# Tuning a minibinder against an FAD-dependent oxidoreductase

The target is an FAD-dependent oxidoreductase: MKRAKIKTLKQTAKNGLFSLVFENEDYSEFEKFILKFRDEADAVKDLNIILSYIEQMINGAGFLERYFRPEGKMKDNVCALPVVSGKLRLYCLRLSDSVLIAGGGGRKNTKTYDEDTNLNGYVISLQKLESLIQVEVKKGNIVIESGMIEGADDKIFEL

The starting minibinder is: MKKKIKKEDLYKVPEELAEEMIKDEDLTDEEILERTSDYYKKRGYDPKKDGHEFVIKLFAKLAKKEKRLKRKK

Computed backbone of the complex, before any changes:
């Protein structure tokens, strides 16, 4: 298991974007995704598409379900960007229309078992995170309201 | 006249901007955005009018952090 904290990336009056910072790492999963692909000529356009979706959602109506691909089993909130065709997938947890946790991601080249296994790992980690968050919500220790995850700032999640 | 910033280059932060920002270790997110926006405005791209303020700030923060981490090694 790895220990992680939730990091706020951007907060507007309505919407909040977050990501995960694992213990002993300098960058969140969202930042690692960007750093990996920003200098790859065959992927940077797909990266920019994902970033443009996120910017529109943060500054607009929020992280509405129609902007994402469903990636988990039925009845969970793990999903991916972009909804359109492309080379990259960024896996996310939609806690509400106003709260998005950006996880990790990679190339969608799905013809290799090892690459599919790595992408499935991001989905599993976000599914575990959702379960842990909901336990704390039931206890009253975390409140998800508007664009905020109240009570999560110092919480360590074992994923 | 300074080189204009194209939309396709928004995910790259110029080295000179990153070098300038690491001189102030305590820059807030707002100050990073302000300095980055001023840099881009002088080069023909106004983030408030042309969009992408989140992207521009994010890449500027990443560039500053990368340089800070390299100096600590």
């Amino acid at each position: 298991m790895k220990r992680a904290k939730i990091k706020t990336l951007k907060q507007t009056a309505k919407n909040g974007l977050f990501s995960l910072v694992f213990e002993n790492e300098d960058y969140s999963e969202f930042e690692k995704f960007i750093l990996k692909f920003r200098d790859e000529a065959d992927a940077v356009k797909d990266l920019n598409i994902i970033l443009s979706y996120i910017e529109q959602m943060i500054n607009g109506a929020g992280f509405l379900e129609r902007y994402f691909r469903p990636e988990g089993k039925m009845k969970d909130n793990v999903c991916a960007l972009p909804v359109v065709s492309g080379k990259l997938r960024l896996y996310c947890l939609r806690l509400s229309d106003s709260v998005l946790i950006a996880g990790g991601g990679g190339r969608k080249n799905t013809k290799t078992y090892d690459e599919d296994t790595n992408l499935n790992g991001y989905v599993i980690s976000l599914q575990k995170l959702e379960s842990l968050i909901q336990v704390e919500v039931k206890k009253g220790n975390i409140v998800i309201e508007s664009g905020m995850i109240e009570g999560a700032d110092d919480k360590i999640f074992e994923l | 006249m300074k080189k204009k910033i194209k939309k396709e280059d928004l995910y790259k932060v110029p080295e000179e901007l990153a070098e300038e920002m690491i001189k102030d270790e305590d820059l807030t997110d707002e100050e990073i955005l302000e300095r980055t926006s001023d840099y881009y405005k002088k080069r023909g791209y106004d983030p408030k009018k042309d969009g992408h303020e989140f992207v521009i700030k994010l890449f500027a923060k990443l560039a500053k952090k990368e340089k800070r981490l390299k100096r600590k090694k």

All structures here, and all verdicts on whether binding rises, falls or holds, are computed rather than measured.

1. The first mutant makes the replacement Y11->E in a binder loop, where the tyrosine rests against the target's V44. The prediction is that this greatly weakens binding, so the starting design remains the parent. The mutant cannot be placed reliably on the target. Probably a charged carboxylate is a poor substitute for an aromatic ring beside a greasy valine.

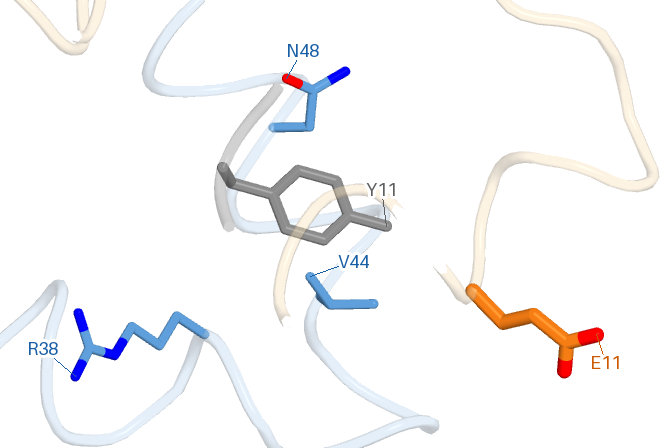
Y11->E, laid onto the parent's pose near target R38, V44 and N48, with the old side chain gray, the new one orange and target residues blue. Here and below, any dashes link polar atoms that lie close in one sampled model; the text goes by what most predictions agree on, which may be fewer bonds.

2. F54->M changes a residue in the binder's helix 3 whose ring touches target K10, L17, F30, I54, E55 and I58. Here the call is that predicted binding is down, and the parent stays. Methionine keeps the backbone hydrogen bond to target E55 but loses L17, F30 and I58. A slim, flexible chain seems unable to fill this largely hydrophobic pocket as the ring does.

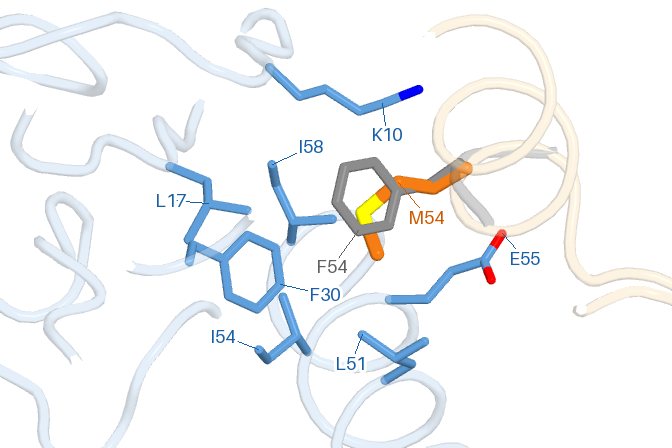
F54->M among target K10, L17, F30, I54, E55 and I58.

3. This mutant pairs F54->Y, in the same pocket, with K57->R, where the binder's lysine sits near the like charge of target K10. Carrying both, the binder is expected to attach far less firmly, and neither is kept. No dependable bound structure emerges. Tyrosine brings a hydroxyl to greasy surroundings and arginine preserves the positive charge, but this mutant alone cannot apportion the blame.

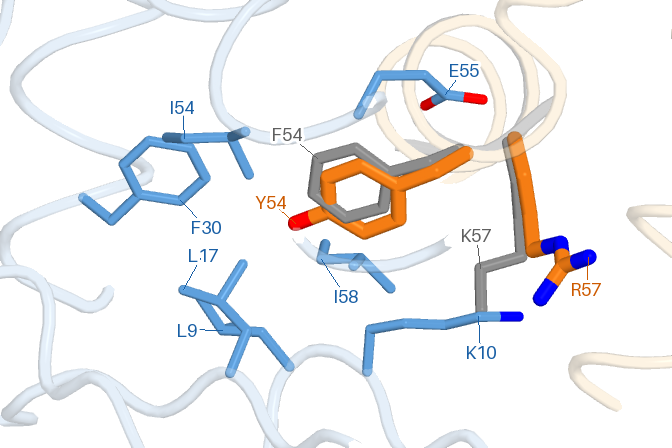
F54->Y and K57->R with target L9, K10, L17, F30, I54, E55 and I58.

4. L69->E replaces a leucine near the end of helix 3 that lies against target D26 and Y27. The computed verdict is that it weakens binding, so leucine stays. The glutamate makes a hydrogen bond to Y27 but puts its negative charge beside D26. That repulsion and the lost nonpolar contact probably outweigh the new bond.

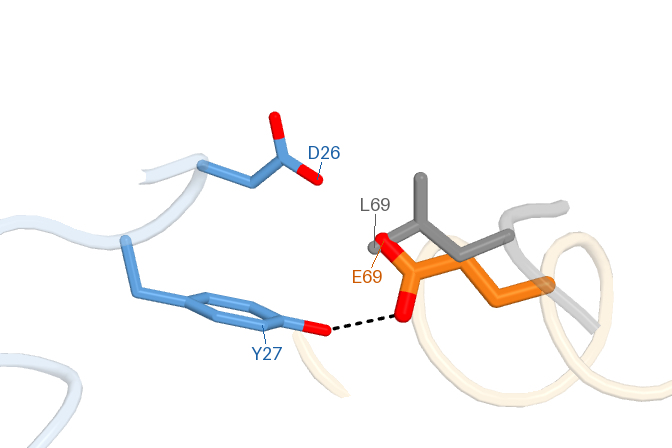
L69->E beside target D26 and Y27.

5. Now F54->Y comes alone, adding a hydroxyl to the ring that nestles among target L17, F30, I54 and I58. Predicted binding is down, and the parent is unchanged. The mutant's position on the target is uncertain, though the cost of burying a polar group is a plausible cause. The drop is smaller than in mutant 3, suggesting that K57->R does additional harm there.

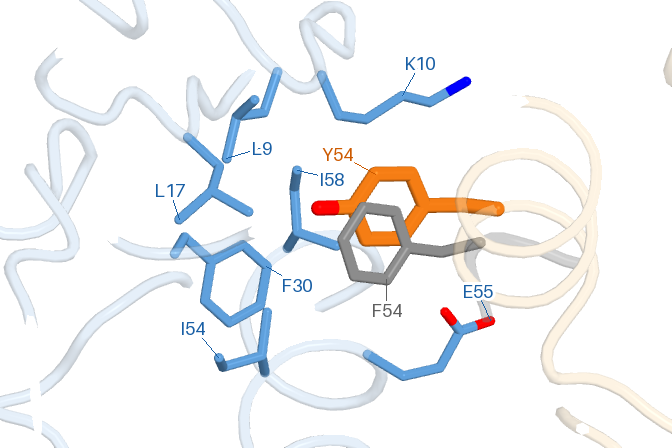
F54->Y among target K10, L17, F30, I54, E55 and I58.

6. K57->E reverses the charge of the binder lysine next to target K10. With this replacement, the binder is predicted to attach more firmly, and the mutant becomes the parent. E57 forms a salt bridge with K10, and turning repulsion into attraction is the likely benefit. Other contacts shift too: binder K61 gains a hydrogen bond to the backbone of target L9, while binder F54 loses touch with target F30.

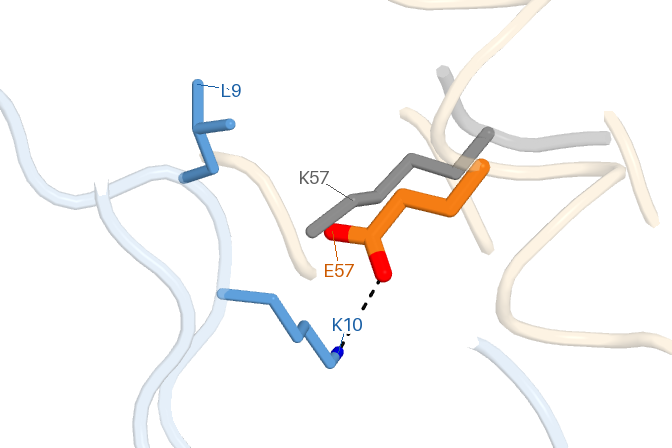
K57->E next to target L9 and K10.

7. H52->R and K61->V alter two hydrogen-bonding binder residues: H52 bonds to target E55, and K61 to the backbone of target L9. The expectation is that the pair weakens binding sharply, so both are dropped. There is no trustworthy arrangement of the complex to inspect. Valine's side chain cannot donate a hydrogen bond, and arginine may fit awkwardly, but either could be responsible.

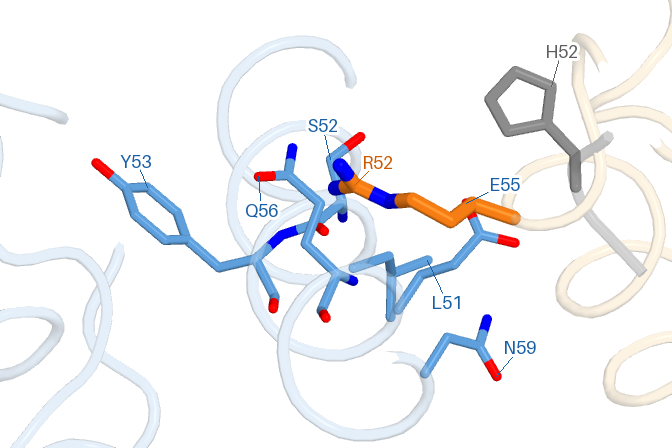
H52->R, laid onto the parent's pose, with target L51, S52, Y53, E55, Q56 and N59.

8. Next come V55->H and E57->Y. In the parent, V55 has a backbone hydrogen bond to target E55, and E57 pairs with target K10. The computed call is that binding is down, and the parent stands. The histidine touches target N48, L51 and S52 and hydrogen bonds to S52 and the N48 backbone, while the tyrosine only grazes L9 and K10. Losing the salt bridge, along with binder H52's bond to E55, may cost more than the histidine adds, though the two replacements are not separated.

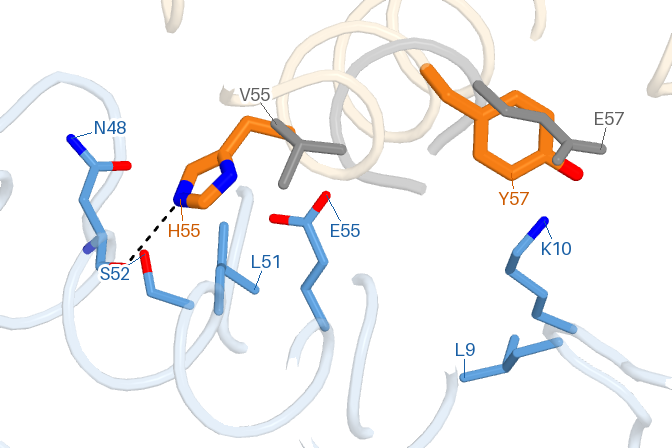
V55->H and E57->Y with target L9, K10, N48, L51, S52 and E55.

9. L62->H replaces a helix 3 leucine tucked against target Y27, E31, I34 and L35. Carrying it, the binder is modelled as attaching much less firmly, so leucine is retained. Histidine still meets Y27 and hydrogen bonds to E31, but it gives up I34 and L35, and binder L58 loses I34 too. A polar bond apparently cannot pay for disrupting this hydrophobic patch.

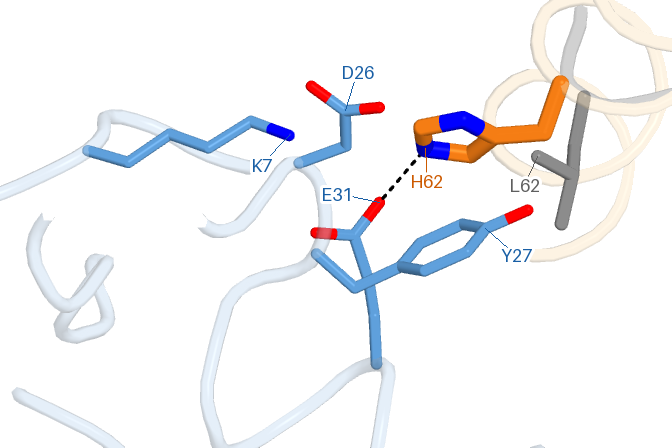
L62->H, with the parent laid onto the mutant's pose, near target K7, D26, Y27 and E31.

10. One helical turn away, L58->K changes the leucine that contacts target F30 and I34. The forecast is that this weakens binding severely, and it is discarded. The mutant has no convincing docked position. Lysine has a long carbon chain, but its charged tip would probably have to shed water against nonpolar residues that offer nothing in return.

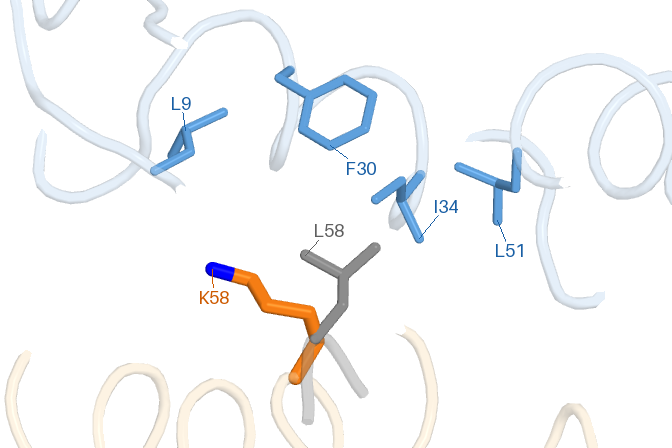
L58->K, laid onto the parent's pose, among target L9, F30, I34 and L51.

11. This mutant combines K7->E and K65->W. The binder's K7, in a loop, hydrogen bonds to target S52. Its K65 leans on target Y27, bonds to the D26 backbone and forms a salt bridge with E31, although it lies near the target's own K7. Modelled binding is down, and both lysines stay. E7 finds no lasting partner, and W65 keeps only the Y27 contact. The lost polar bonds are a likely cause, with each replacement's share unknown.

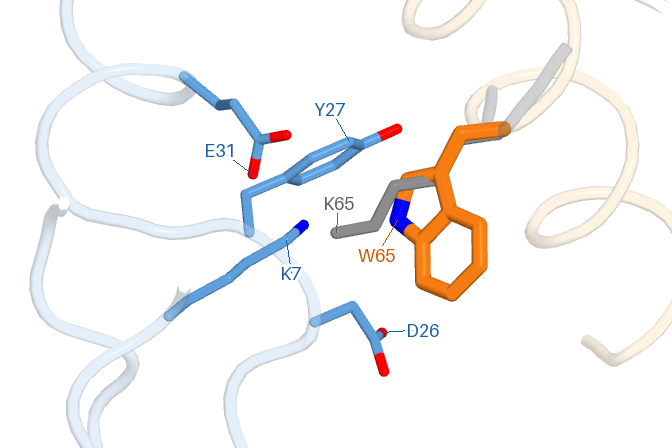
K65->W beside target K7, D26, Y27 and E31.

12. V55->T swaps a methyl for a hydroxyl on the binder valine that has a backbone hydrogen bond to target E55. With threonine, the binder is expected to hold on more firmly, and this becomes the parent, with E57 carried along. The T55 side chain hydrogen bonds to E55, and binder E53 regains a backbone bond to that residue. Threonine probably helps by adding a donor while keeping valine's compact shape.

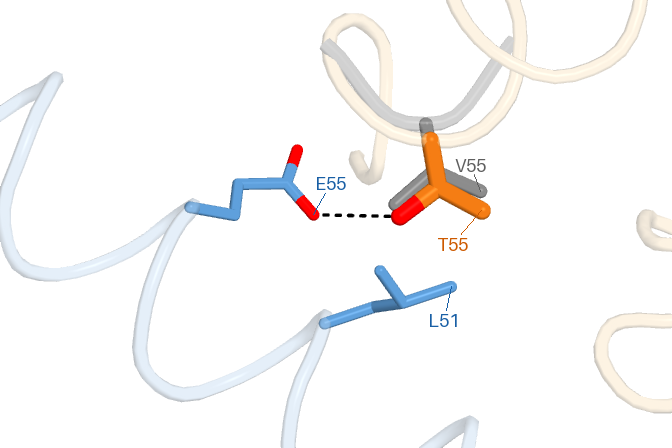
V55->T near target L51 and E55.

13. Y11->W puts a larger ring at the binder loop position that touches target V44. The prediction is that it weakens binding, so tyrosine remains. Tryptophan reaches both V44 and N48, so its own contacts do not explain the result. Elsewhere, binder H52 loses its bond to target E55 and binder E66 leaves target Y27, hinting that the extra bulk shifts the fit.

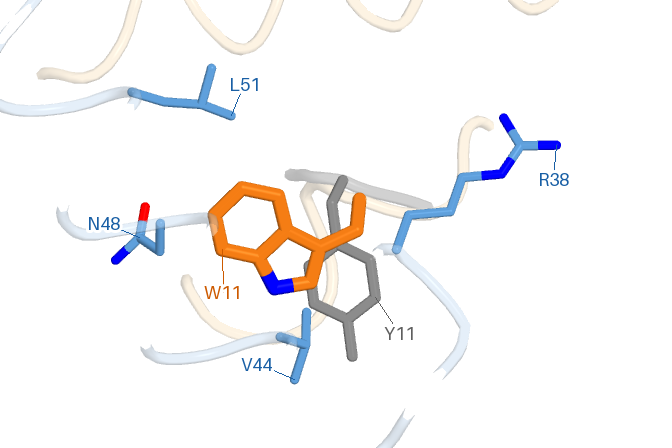
Y11->W with target R38, V44, N48 and L51.

14. H52->K and K64->I arrive together. The binder's H52 hydrogen bonds to target E55, while its K64 has no consistent contact with the target. The call for this pair is that predicted binding is up, and both pass into the new parent. K52 makes a salt bridge and a backbone hydrogen bond with E55, plus a hydrogen bond to target S52, whereas I64 still has no regular partner. The contacts point toward the lysine, but a contribution from isoleucine cannot be excluded.

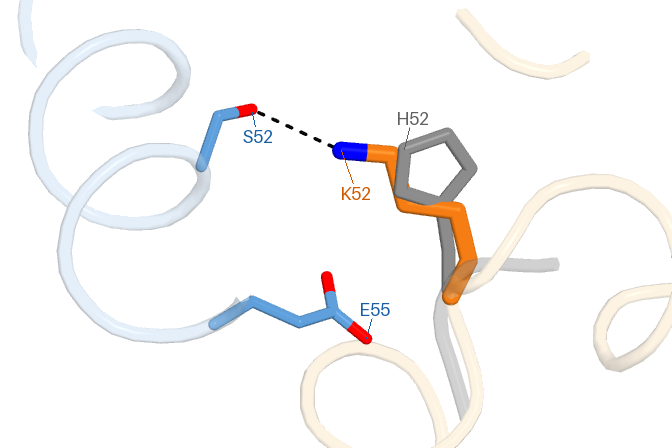
H52->K beside target S52 and E55.

15. E66->K reverses the charge of a helix 3 glutamate that forms a salt bridge with target R38 and lies against Y27 and L35. Carrying lysine here, the binder is predicted to attach less firmly, and the parent is kept. K66 loses those contacts and sits close to the positive R38, so repulsion presumably takes the place of attraction.

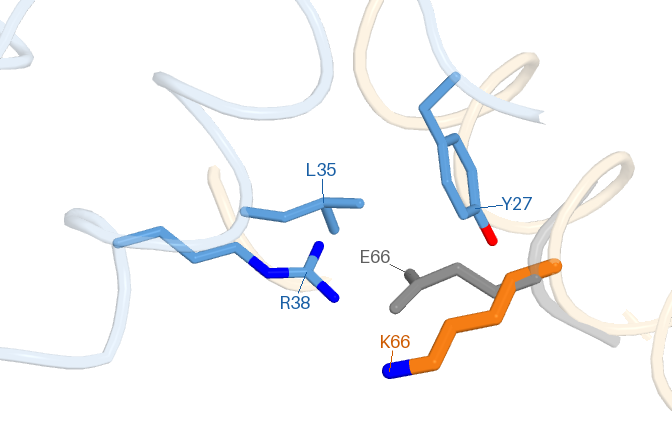
E66->K with target Y27, L35 and R38.

16. K52->N puts a short, neutral amide in place of the binder lysine that bonds to target S52 and E55. This is expected to weaken binding, so lysine stays. Asparagine only brushes E55, and new contacts elsewhere, including a salt bridge from binder K12 to target D39, do not make up the difference. Lysine's particular combination of reach and charge appears to suit this site.

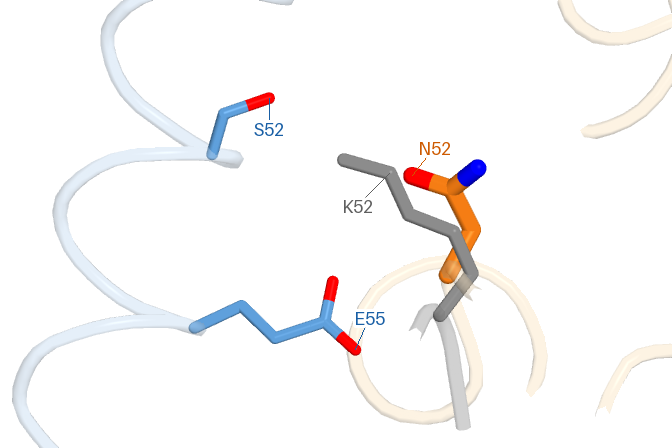
K52->N beside target S52 and E55.

17. E66->D keeps the negative charge but removes one carbon from the binder side chain that meets target Y27, L35 and R38. Computed binding is down, and glutamate is retained. Aspartate makes only glancing contact with Y27 and no salt bridge to R38. The charge seems useful only on a side chain long enough to deliver it.

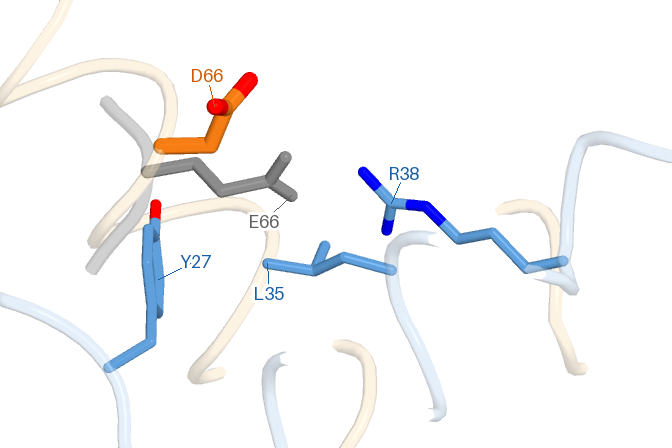
E66->D with target Y27, L35 and R38.

The best design overall is mutant 14, which carries H52->K, V55->T, K57->E and K64->I. It is predicted to bind far better than the starting design, and its interface is modelled with confidence.

Its sequence is: MKKKIKKEDLYKVPEELAEEMIKDEDLTDEEILERTSDYYKKRGYDPKKDGKEFTIELFAKLAIKEKRLKRKK

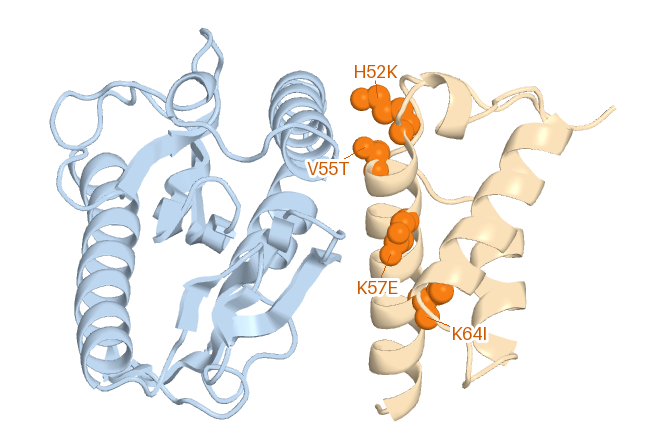
The whole final complex, with the target pale blue, the binder pale orange and the side chains that differ from the start as orange spheres.

For this target, the predictions favor a helix with a hydrophobic face bordered by well-matched polar groups. On that face, binder F54 sits against target L17 and I54, while binder L58, F59 and L62 cover the patch formed by target F30, I34, L35 and L51. Phenylalanine is preferred at 54 and leucine at 58 and 62, while F59 is supported only by its modelled contacts. Farther out, the predictions favor leucine at binder position 69, against target Y27, and tyrosine at 11, against target V44.

Around this core, the favored design answers target K10 with glutamate at 57 and target R38 with glutamate at 66. It meets target E55 with lysine at 52 and a small hydrogen bond donor, threonine, at 55, and it keeps lysine at 65 for target E31.

The predictions argue against polar or charged groups on the hydrophobic face, even when they offer a hydrogen bond, and against like charges beside target K10, D26 or R38. They also discourage trusting resemblance alone: tyrosine or methionine at binder position 54, tryptophan at 11 and aspartate at 66 all look conservative, yet each lowers predicted binding.